User: The target is the phage head closure protein from Paracoccus.

Target sequence: MIRSGDLSKLVVFLAPFKETDANGKRIQRYEQRFSDWAHVRPLRGGEAVMQSRLASKGPAIVTIIFSAEGFQITSEWRVDIDGRVYDLKEDPREAQGGAVLEMLVERVG

Starting nanobody: EVQLVESGGGLVQAGGSLRLSCVASGINLKDLSIAWYRQPPGNERDWVATIFRDATSYADSVKGRFTVSRDNAKNTLYLQMNSLEPEDTATYYCWDSLNEIWGQGTLVTVSS

Co-folded model of the target and the binder:
Amino acid sequence: MIRSGDLSKLVVFLAPFKETDANGKRIQRYEQRFSDWAHVRPLRGGEAVMQSRLASKGPAIVTIIFSAEGFQITSEWRVDIDGRVYDLKEDPREAQGGAVLEMLVERVG
Amino acid sequence: EVQLVESGGGLVQAGGSLRLSCVASGINLKDLSIAWYRQPPGNERDWVATIFRDATSYADSVKGRFTVSRDNAKNTLYLQMNSLEPEDTATYYCWDSLNEIWGQGTLVTVSS
Repeated sequence: MIRSGDLSKLVVFLAPFKETDANGKRIQRYEQRFSDWAHVRPLRGGEAVMQSRLASKGPAIVTIIFSAEGFQITSEWRVDIDGRVYDLKEDPREAQGGAVLEMLVERVG
Repeated sequence: EVQLVESGGGLVQAGGSLRLSCVASGINLKDLSIAWYRQPPGNERDWVATIFRDATSYADSVKGRFTVSRDNAKNTLYLQMNSLEPEDTATYYCWDSLNEIWGQGTLVTVSS
């Protein structure tokens, strides 16, 4: 069970929206919607993942307490952890009997 | 045009203090997540601190010595650095992850 002391990383959640750029092209942008304290557990990468530097984006599990704000997160959202931006790899899932939301993230770029 | 401009760097003796400023134009810092990074000579940029609204977070190496703050009226982010050590020598940058904008950096040199 995640304890409050385990929620030690500040995570800023970035919600997507569409806008039209100066050339009339529809593009996806992001806005900082909310922040929460989270547990961030880096996944142990295999040697192949570590040796693939362009794909070595440090996958991690981000866990927050379940909330209405957190429930709106989808796989199209991004997160900022310690100034670094990560993509969600899938929609968050409920865990620990619905007490938390867990999401798999991987660094962008 | 969106710009971040750092200032306040310089040469300081170990144990001393400096306050860095990051002035933003073209964006409003009030509701943005903005971070301080530093790049020691010959090394990669390291995260130092983040501020978003009322929340702040710090790298372990600077906790208790550095404080980030924001003055919304001046659209300026500050980094107060106390008890400086030679390993704090680096170029310090502010970073806007949403707009992917780096400042030009300000050099801090801490002499022993």

Model: All structures and binding outcomes here are computed, not measured.

User: The first step is the replacement S97V, numbering sequentially along each chain. Does the binder become less sticky toward the target?

Model: Yes, it is predicted to be less sticky. Ser97 in CDR3 hydrogen-bonds to target Asp80. Valine rests against target Asp80 and Gly83 but has no hydroxyl to offer the carboxylate, and a new bond from binder Ser33 to that aspartate apparently does not compensate. The starting design remains the template, meaning the best design so far.

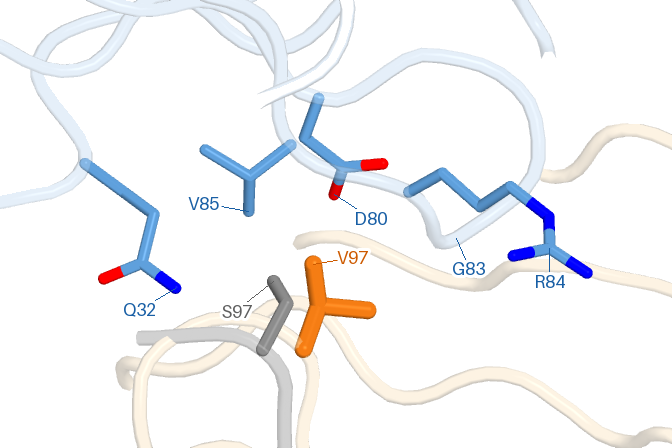
S97V near target Asp80 and Gly83, with the old side chain gray, the new one orange and target residues blue. The close-ups each come from a single predicted structure, whose polar contacts are dashed; only those that persist from model to model count as bonds in the text.

User: Tell me if R53K compromises binding.

Model: Yes, predicted binding is severely compromised. Arg53 in CDR2 only grazes target Gln32, Arg33 and Phe34, yet with lysine the binder cannot be placed reliably. The charge is preserved, so arginine's reach or its guanidinium group may matter. The template keeps Arg53.

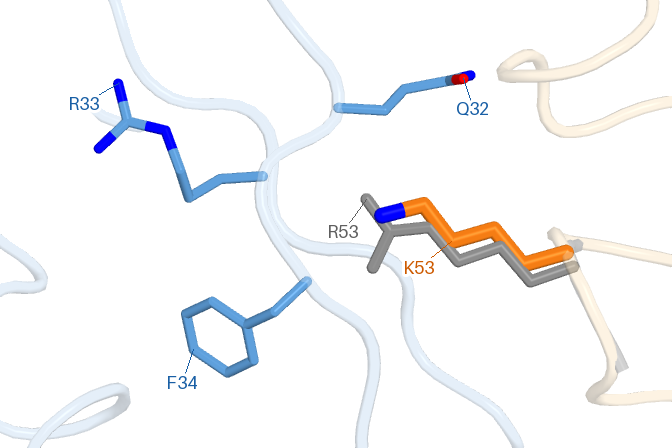
R53K beside target Gln32, Arg33 and Phe34.

User: Is binding gained or reduced with T56M?

Model: Gained, in the prediction. Thr56 in CDR2 brushes target Trp37, and methionine brushes target Leu10 as well. A longer nonpolar side chain may suit these hydrophobic neighbors, though such faint contacts explain little. Met56 enters the template.

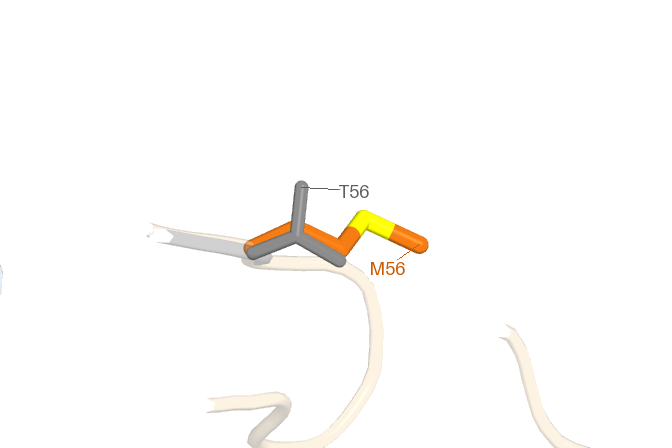
T56M, with no target residue close enough to be drawn.

User: Claim: the L98Y variant is a better binder than the template. Agree or disagree?

Model: Disagree; it is expected to bind far worse. Leu98 in CDR3 lies against target Tyr30 and Gln32, whereas the tyrosine variant has no dependable modelled position. A large, rigid ring may not fit where leucine does. Leu98 stays.

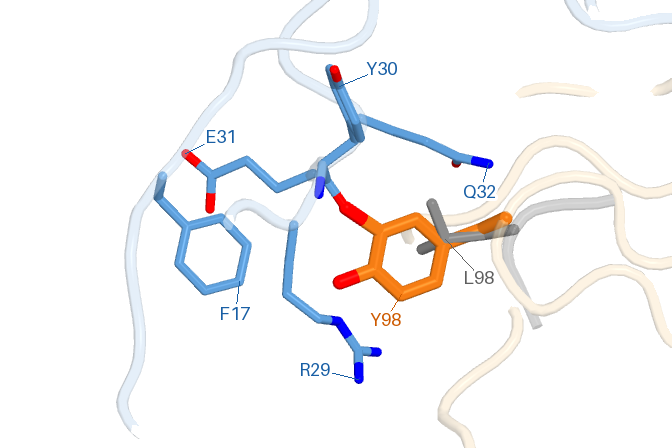
L98Y near target Tyr30, Glu31 and Gln32.

User: With Met56 now present, is R53K an upgrade or a downgrade?

Model: A large predicted downgrade. Arginine's light contacts with target Gln32, Arg33 and Phe34 again give way to an uncertain complex. Met56 does not rescue the replacement, and the template is unchanged.

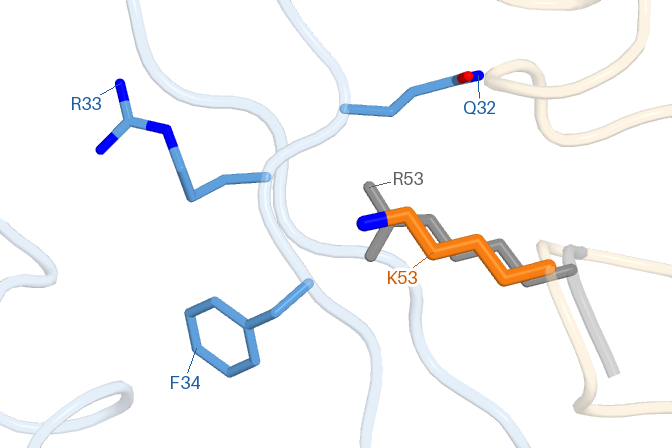
R53K with target Gln32, Arg33 and Phe34.

User: With S33E and S97A together, does the binder become less sticky?

Model: Yes, far less sticky as modelled. In the template, Ser33 in CDR1 sits against target Val12, and binder Ser97 hydrogen-bonds to target Asp80. The variant yields no trustworthy arrangement. Glutamate may repel that aspartate, and alanine lacks the bonding hydroxyl, but their effects cannot be separated. Neither is kept.

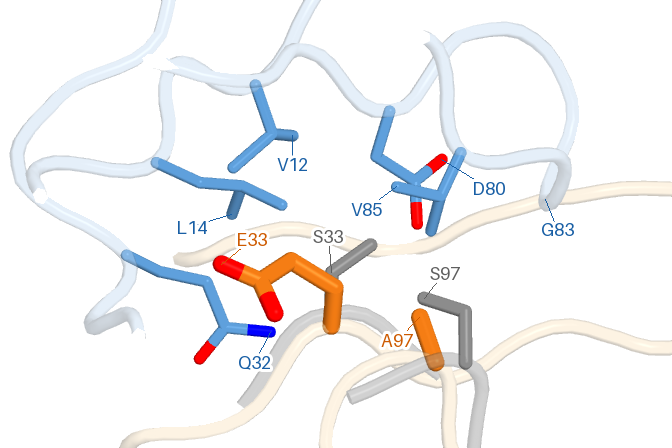
S33E and S97A laid onto the earlier design's pose, near target Val12, Gln32 and Asp80.

User: Tell me if K30S compromises binding.

Model: No, predicted binding is intact. Neither lysine nor serine at this CDR1 position holds a lasting contact with the target, which probably explains why removing the charge matters little. The template retains Lys30.

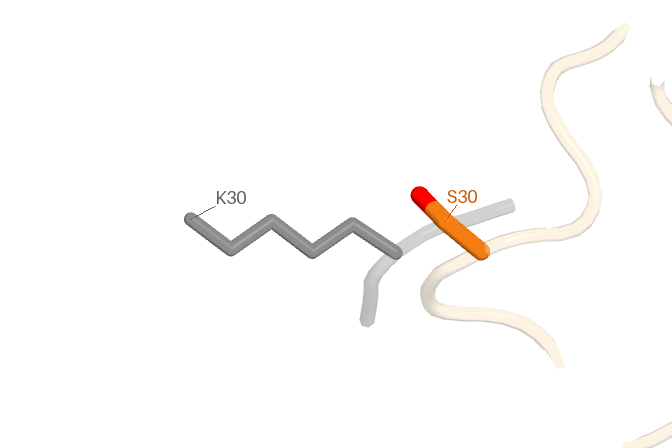
K30S, with no target residue near enough to be drawn.

User: Is binding gained or reduced with S57D?

Model: Gained, according to the prediction. Ser57 in CDR2 leans on target Leu10. Aspartate keeps that contact, hydrogen-bonds to the same leucine's backbone, forms a salt bridge with target Lys9 and packs against target Trp37. These additions appear to outweigh the nearby negative charge of target Asp82. Asp57 joins the template.

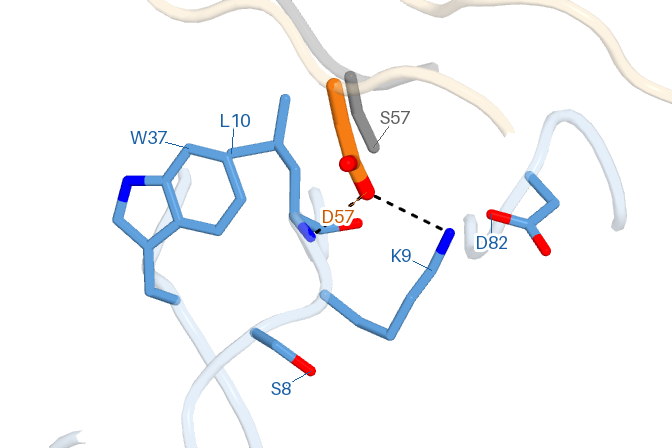
S57D among target Lys9, Leu10, Trp37 and Asp82.

User: Claim: the variant with N28I and D57S binds better than the template. Agree or disagree?

Model: Disagree; its computed binding is far worse. Returning to serine gives up the salt bridge to target Lys9, the backbone bond to target Leu10 and the packing against target Trp37. That is a plausible cause. Position 28 in CDR1 has no persistent target contact in either form, although N28I could still contribute. Both are dropped.

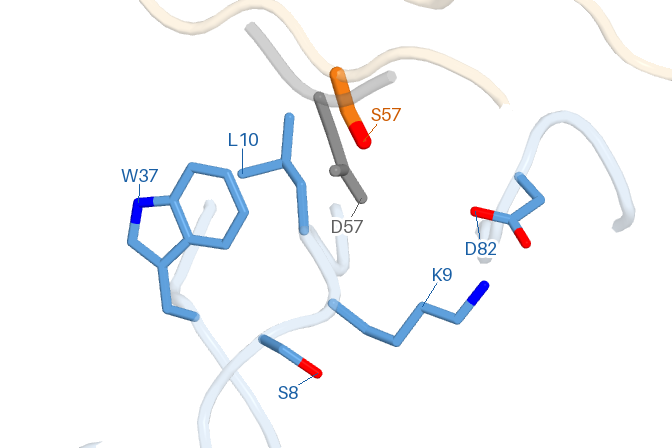
D57S among target Lys9, Leu10, Trp37 and Asp82.

User: Is F52Y with M56R an upgrade or a downgrade?

Model: Neither; it is predicted to be a sideways move. In CDR2, Tyr52 covers target Val12, Gln32, Phe34 and Ser35 just as phenylalanine does. Binder Arg56, like methionine, only skims target Leu10 and Trp37. The similar contacts fit the similar outcome, and the template stands.

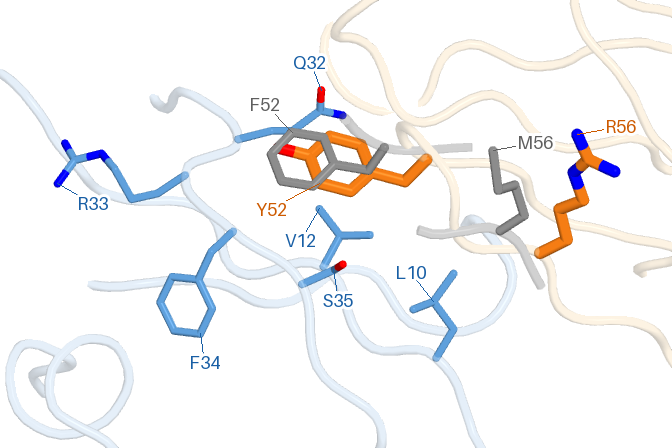
F52Y and M56R with target Leu10, Val12, Gln32, Phe34 and Ser35.

User: With F52D and R53K, does the binder become less sticky?

Model: Yes, it is expected to be much less sticky. Binder Phe52 covers a partly hydrophobic patch, and binder Arg53 in the current template hydrogen-bonds to the backbone of target Arg33. The variant has no convincing placement. Aspartate seems a poor substitute for the ring, but R53K alone is already damaging in earlier steps, so the share due to F52D is unknown. Neither is carried forward.

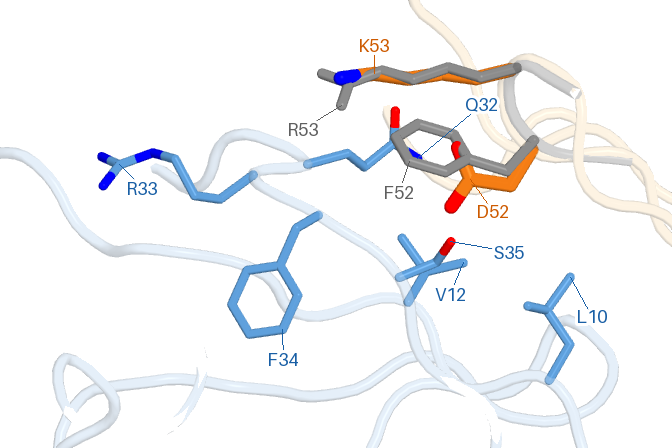
F52D and R53K laid onto the earlier design's pose, near target Val12, Arg33 and Phe34.

User: Tell me if F52W compromises binding.

Model: Yes, modelled binding is compromised. Tryptophan keeps phenylalanine's partners and also reaches target Arg33, but binder Ser33 loses its backbone hydrogen bond with target Gln32. The bulkier ring may shift the neighboring loop, costing more than the added packing provides. Phe52 stays.

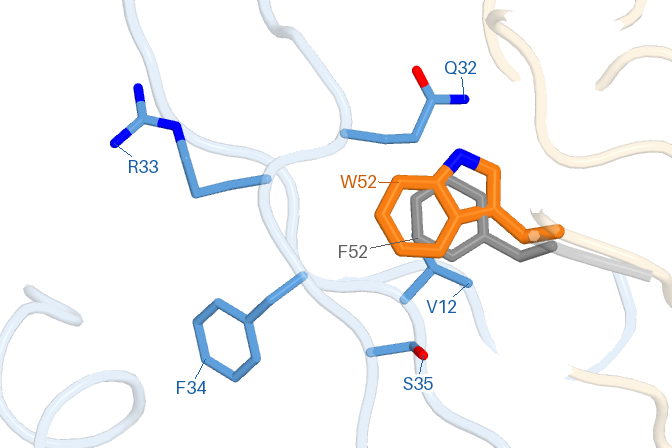
F52W beside target Val12, Gln32, Arg33 and Phe34.

User: Is binding gained or reduced with F52Y alone?

Model: Neither; predicted binding is essentially unchanged. Tyrosine again meets target Val12, Gln32, Phe34 and Ser35, suggesting that the shared six-membered ring does the work. This step also implies that M56R has little effect in the earlier pair. The template is unchanged.

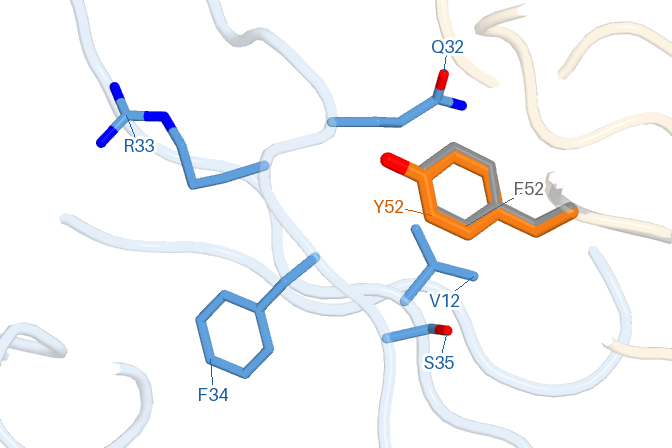
F52Y beside target Val12, Gln32, Phe34 and Ser35.

User: Claim: the S33A variant binds better than the template. Agree or disagree?

Model: Disagree; it is computed to be about equal. Alanine preserves both the packing against target Val12 and the backbone hydrogen bond with target Gln32. The serine hydroxyl seems dispensable here, but with no gain, Ser33 remains.

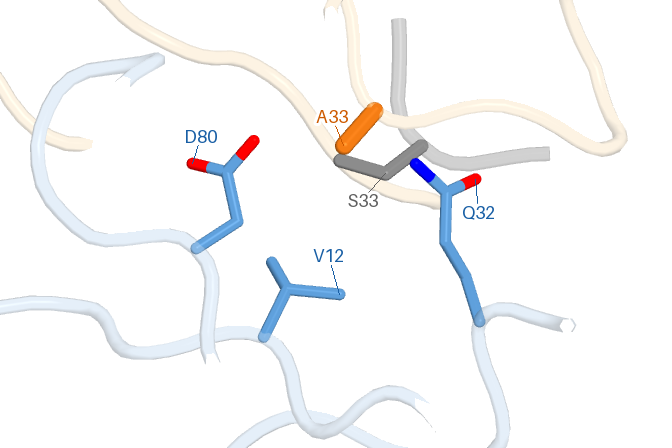
S33A near target Val12, Gln32 and Asp80.

User: Is S33A combined with D57G an upgrade or a downgrade?

Model: A large downgrade in the prediction. Binder Ala33 keeps its contacts, but Gly57 retains only a glancing touch on target Leu10, without the backbone bond or the contacts with target Lys9 and Trp37. Since S33A alone is neutral, losing the aspartate is the likely cause. Neither replacement is adopted.

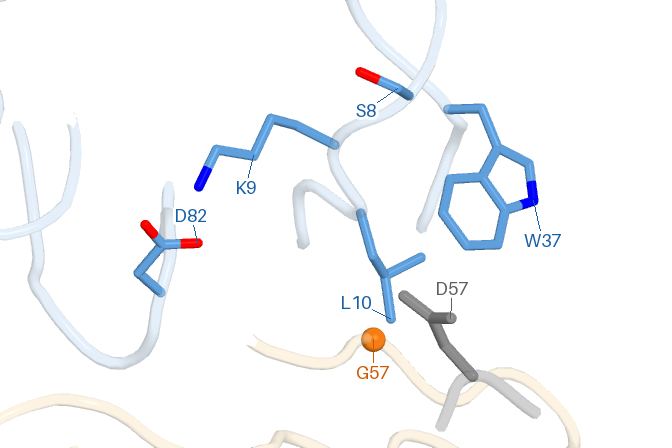
D57G with target Lys9, Leu10 and Trp37.

User: With A55V and D57W, does the binder become less sticky?

Model: Yes, it is predicted to be far less sticky. Ala55 and Asp57 in CDR2 both sit against target Leu10, and with both enlarged, no reliable complex emerges. Crowding is possible, and tryptophan cannot form the salt bridge to target Lys9, but this step does not isolate either replacement. The template stands.

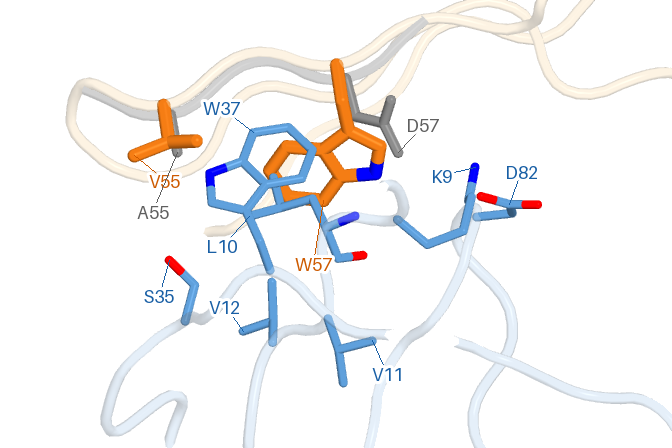
A55V and D57W laid onto the earlier design's pose, near target Lys9, Leu10 and Trp37.

User: Tell me if L32T with A35H compromises binding.

Model: It doesn't; the pair strengthens predicted binding. Both lie in CDR1. Thr32, like leucine, only grazes target Gln32. Ala35 scarcely reaches target Gly83, whereas histidine packs against target Asp82 and Gly83 and hydrogen-bonds to target Asp80 and the Gly83 backbone.

Nearby, binder Ser33 trades its backbone bond with target Gln32 for hydrogen bonds to that glutamine and target Asp80, while binder Leu98 stops packing against the glutamine. The contacts suggest that histidine fills a polar gap, though neither replacement is tested alone. Both enter the template.

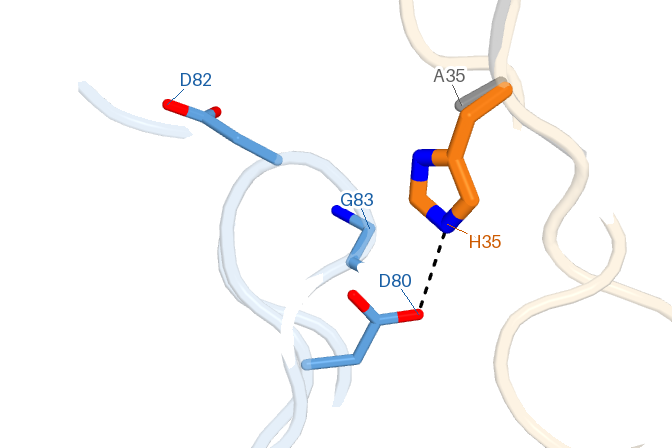
A35H beside target Asp80, Asp82 and Gly83.

User: Is binding gained or reduced with S33G?

Model: Neither; it is about unchanged as modelled. Glycine loses serine's packing against target Val12 and its hydrogen bonds to target Gln32 and Asp80. However, a backbone bond to the glutamine returns, and binder Leu98 rests against that residue again, which may offset the losses. The template keeps Ser33.

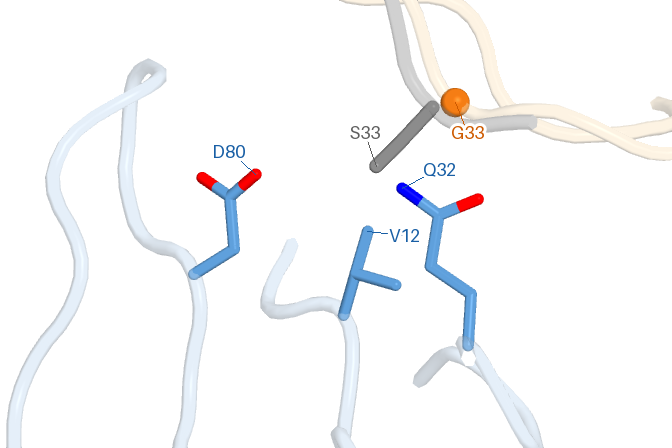
S33G near target Val12, Gln32 and Asp80.

User: Which design is best overall?

Model: The design carrying L32T, A35H, T56M and S57D is predicted to bind far better than the start, with a confidently modelled interface.

Final sequence: EVQLVESGGGLVQAGGSLRLSCVASGINLKDTSIHWYRQPPGNERDWVATIFRDAMDYADSVKGRFTVSRDNAKNTLYLQMNSLEPEDTATYYCWDSLNEIWGQGTLVTVSS

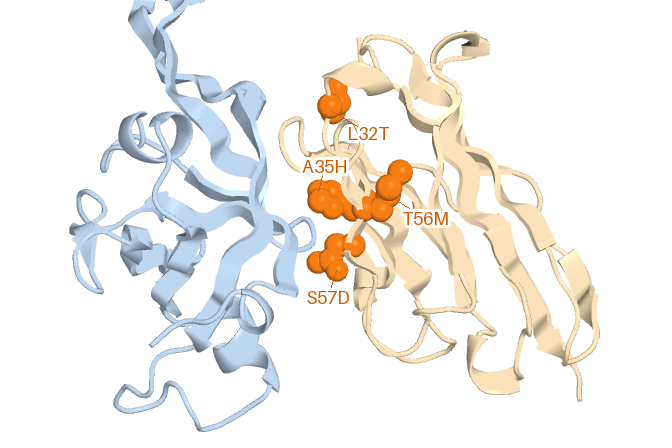
The whole final complex, with the target pale blue, the binder pale orange and side chains that differ from the start as orange spheres.

User: What does this target want from a binder?

Model: The predictions favor well-placed polar groups alongside closely fitted packing on a surface made mostly of strands. At binder position 57, they favor aspartate, which pairs with target Lys9 and bonds to the target Leu10 backbone. Around target Asp80, Asp82 and Gly83, they favor hydrogen-bond donors: binder His35, introduced together with Thr32, and Ser97 engage the Asp80 side chain, while binder Tyr37 and Trp95 bond to the loop's backbone. Binder Trp47 adds packing there, though it, Tyr37 and Trp95 are never varied.

For the remaining binder positions, the predictions favor phenylalanine or tyrosine at 52, over target Val12 and Phe34, with arginine at 53 and leucine at 98. Position 33 accepts small residues, position 30 tolerates serine, and methionine does better than threonine at 56, where arginine appears comparable.

They argue against removing Asp57 and against lysine at 53, valine at 97, tryptophan at 52 or tyrosine at 98. Glutamate at 33, aspartate at 52, valine at 55 and alanine at 97 also warrant caution, although each appears only in an unfavorable pair.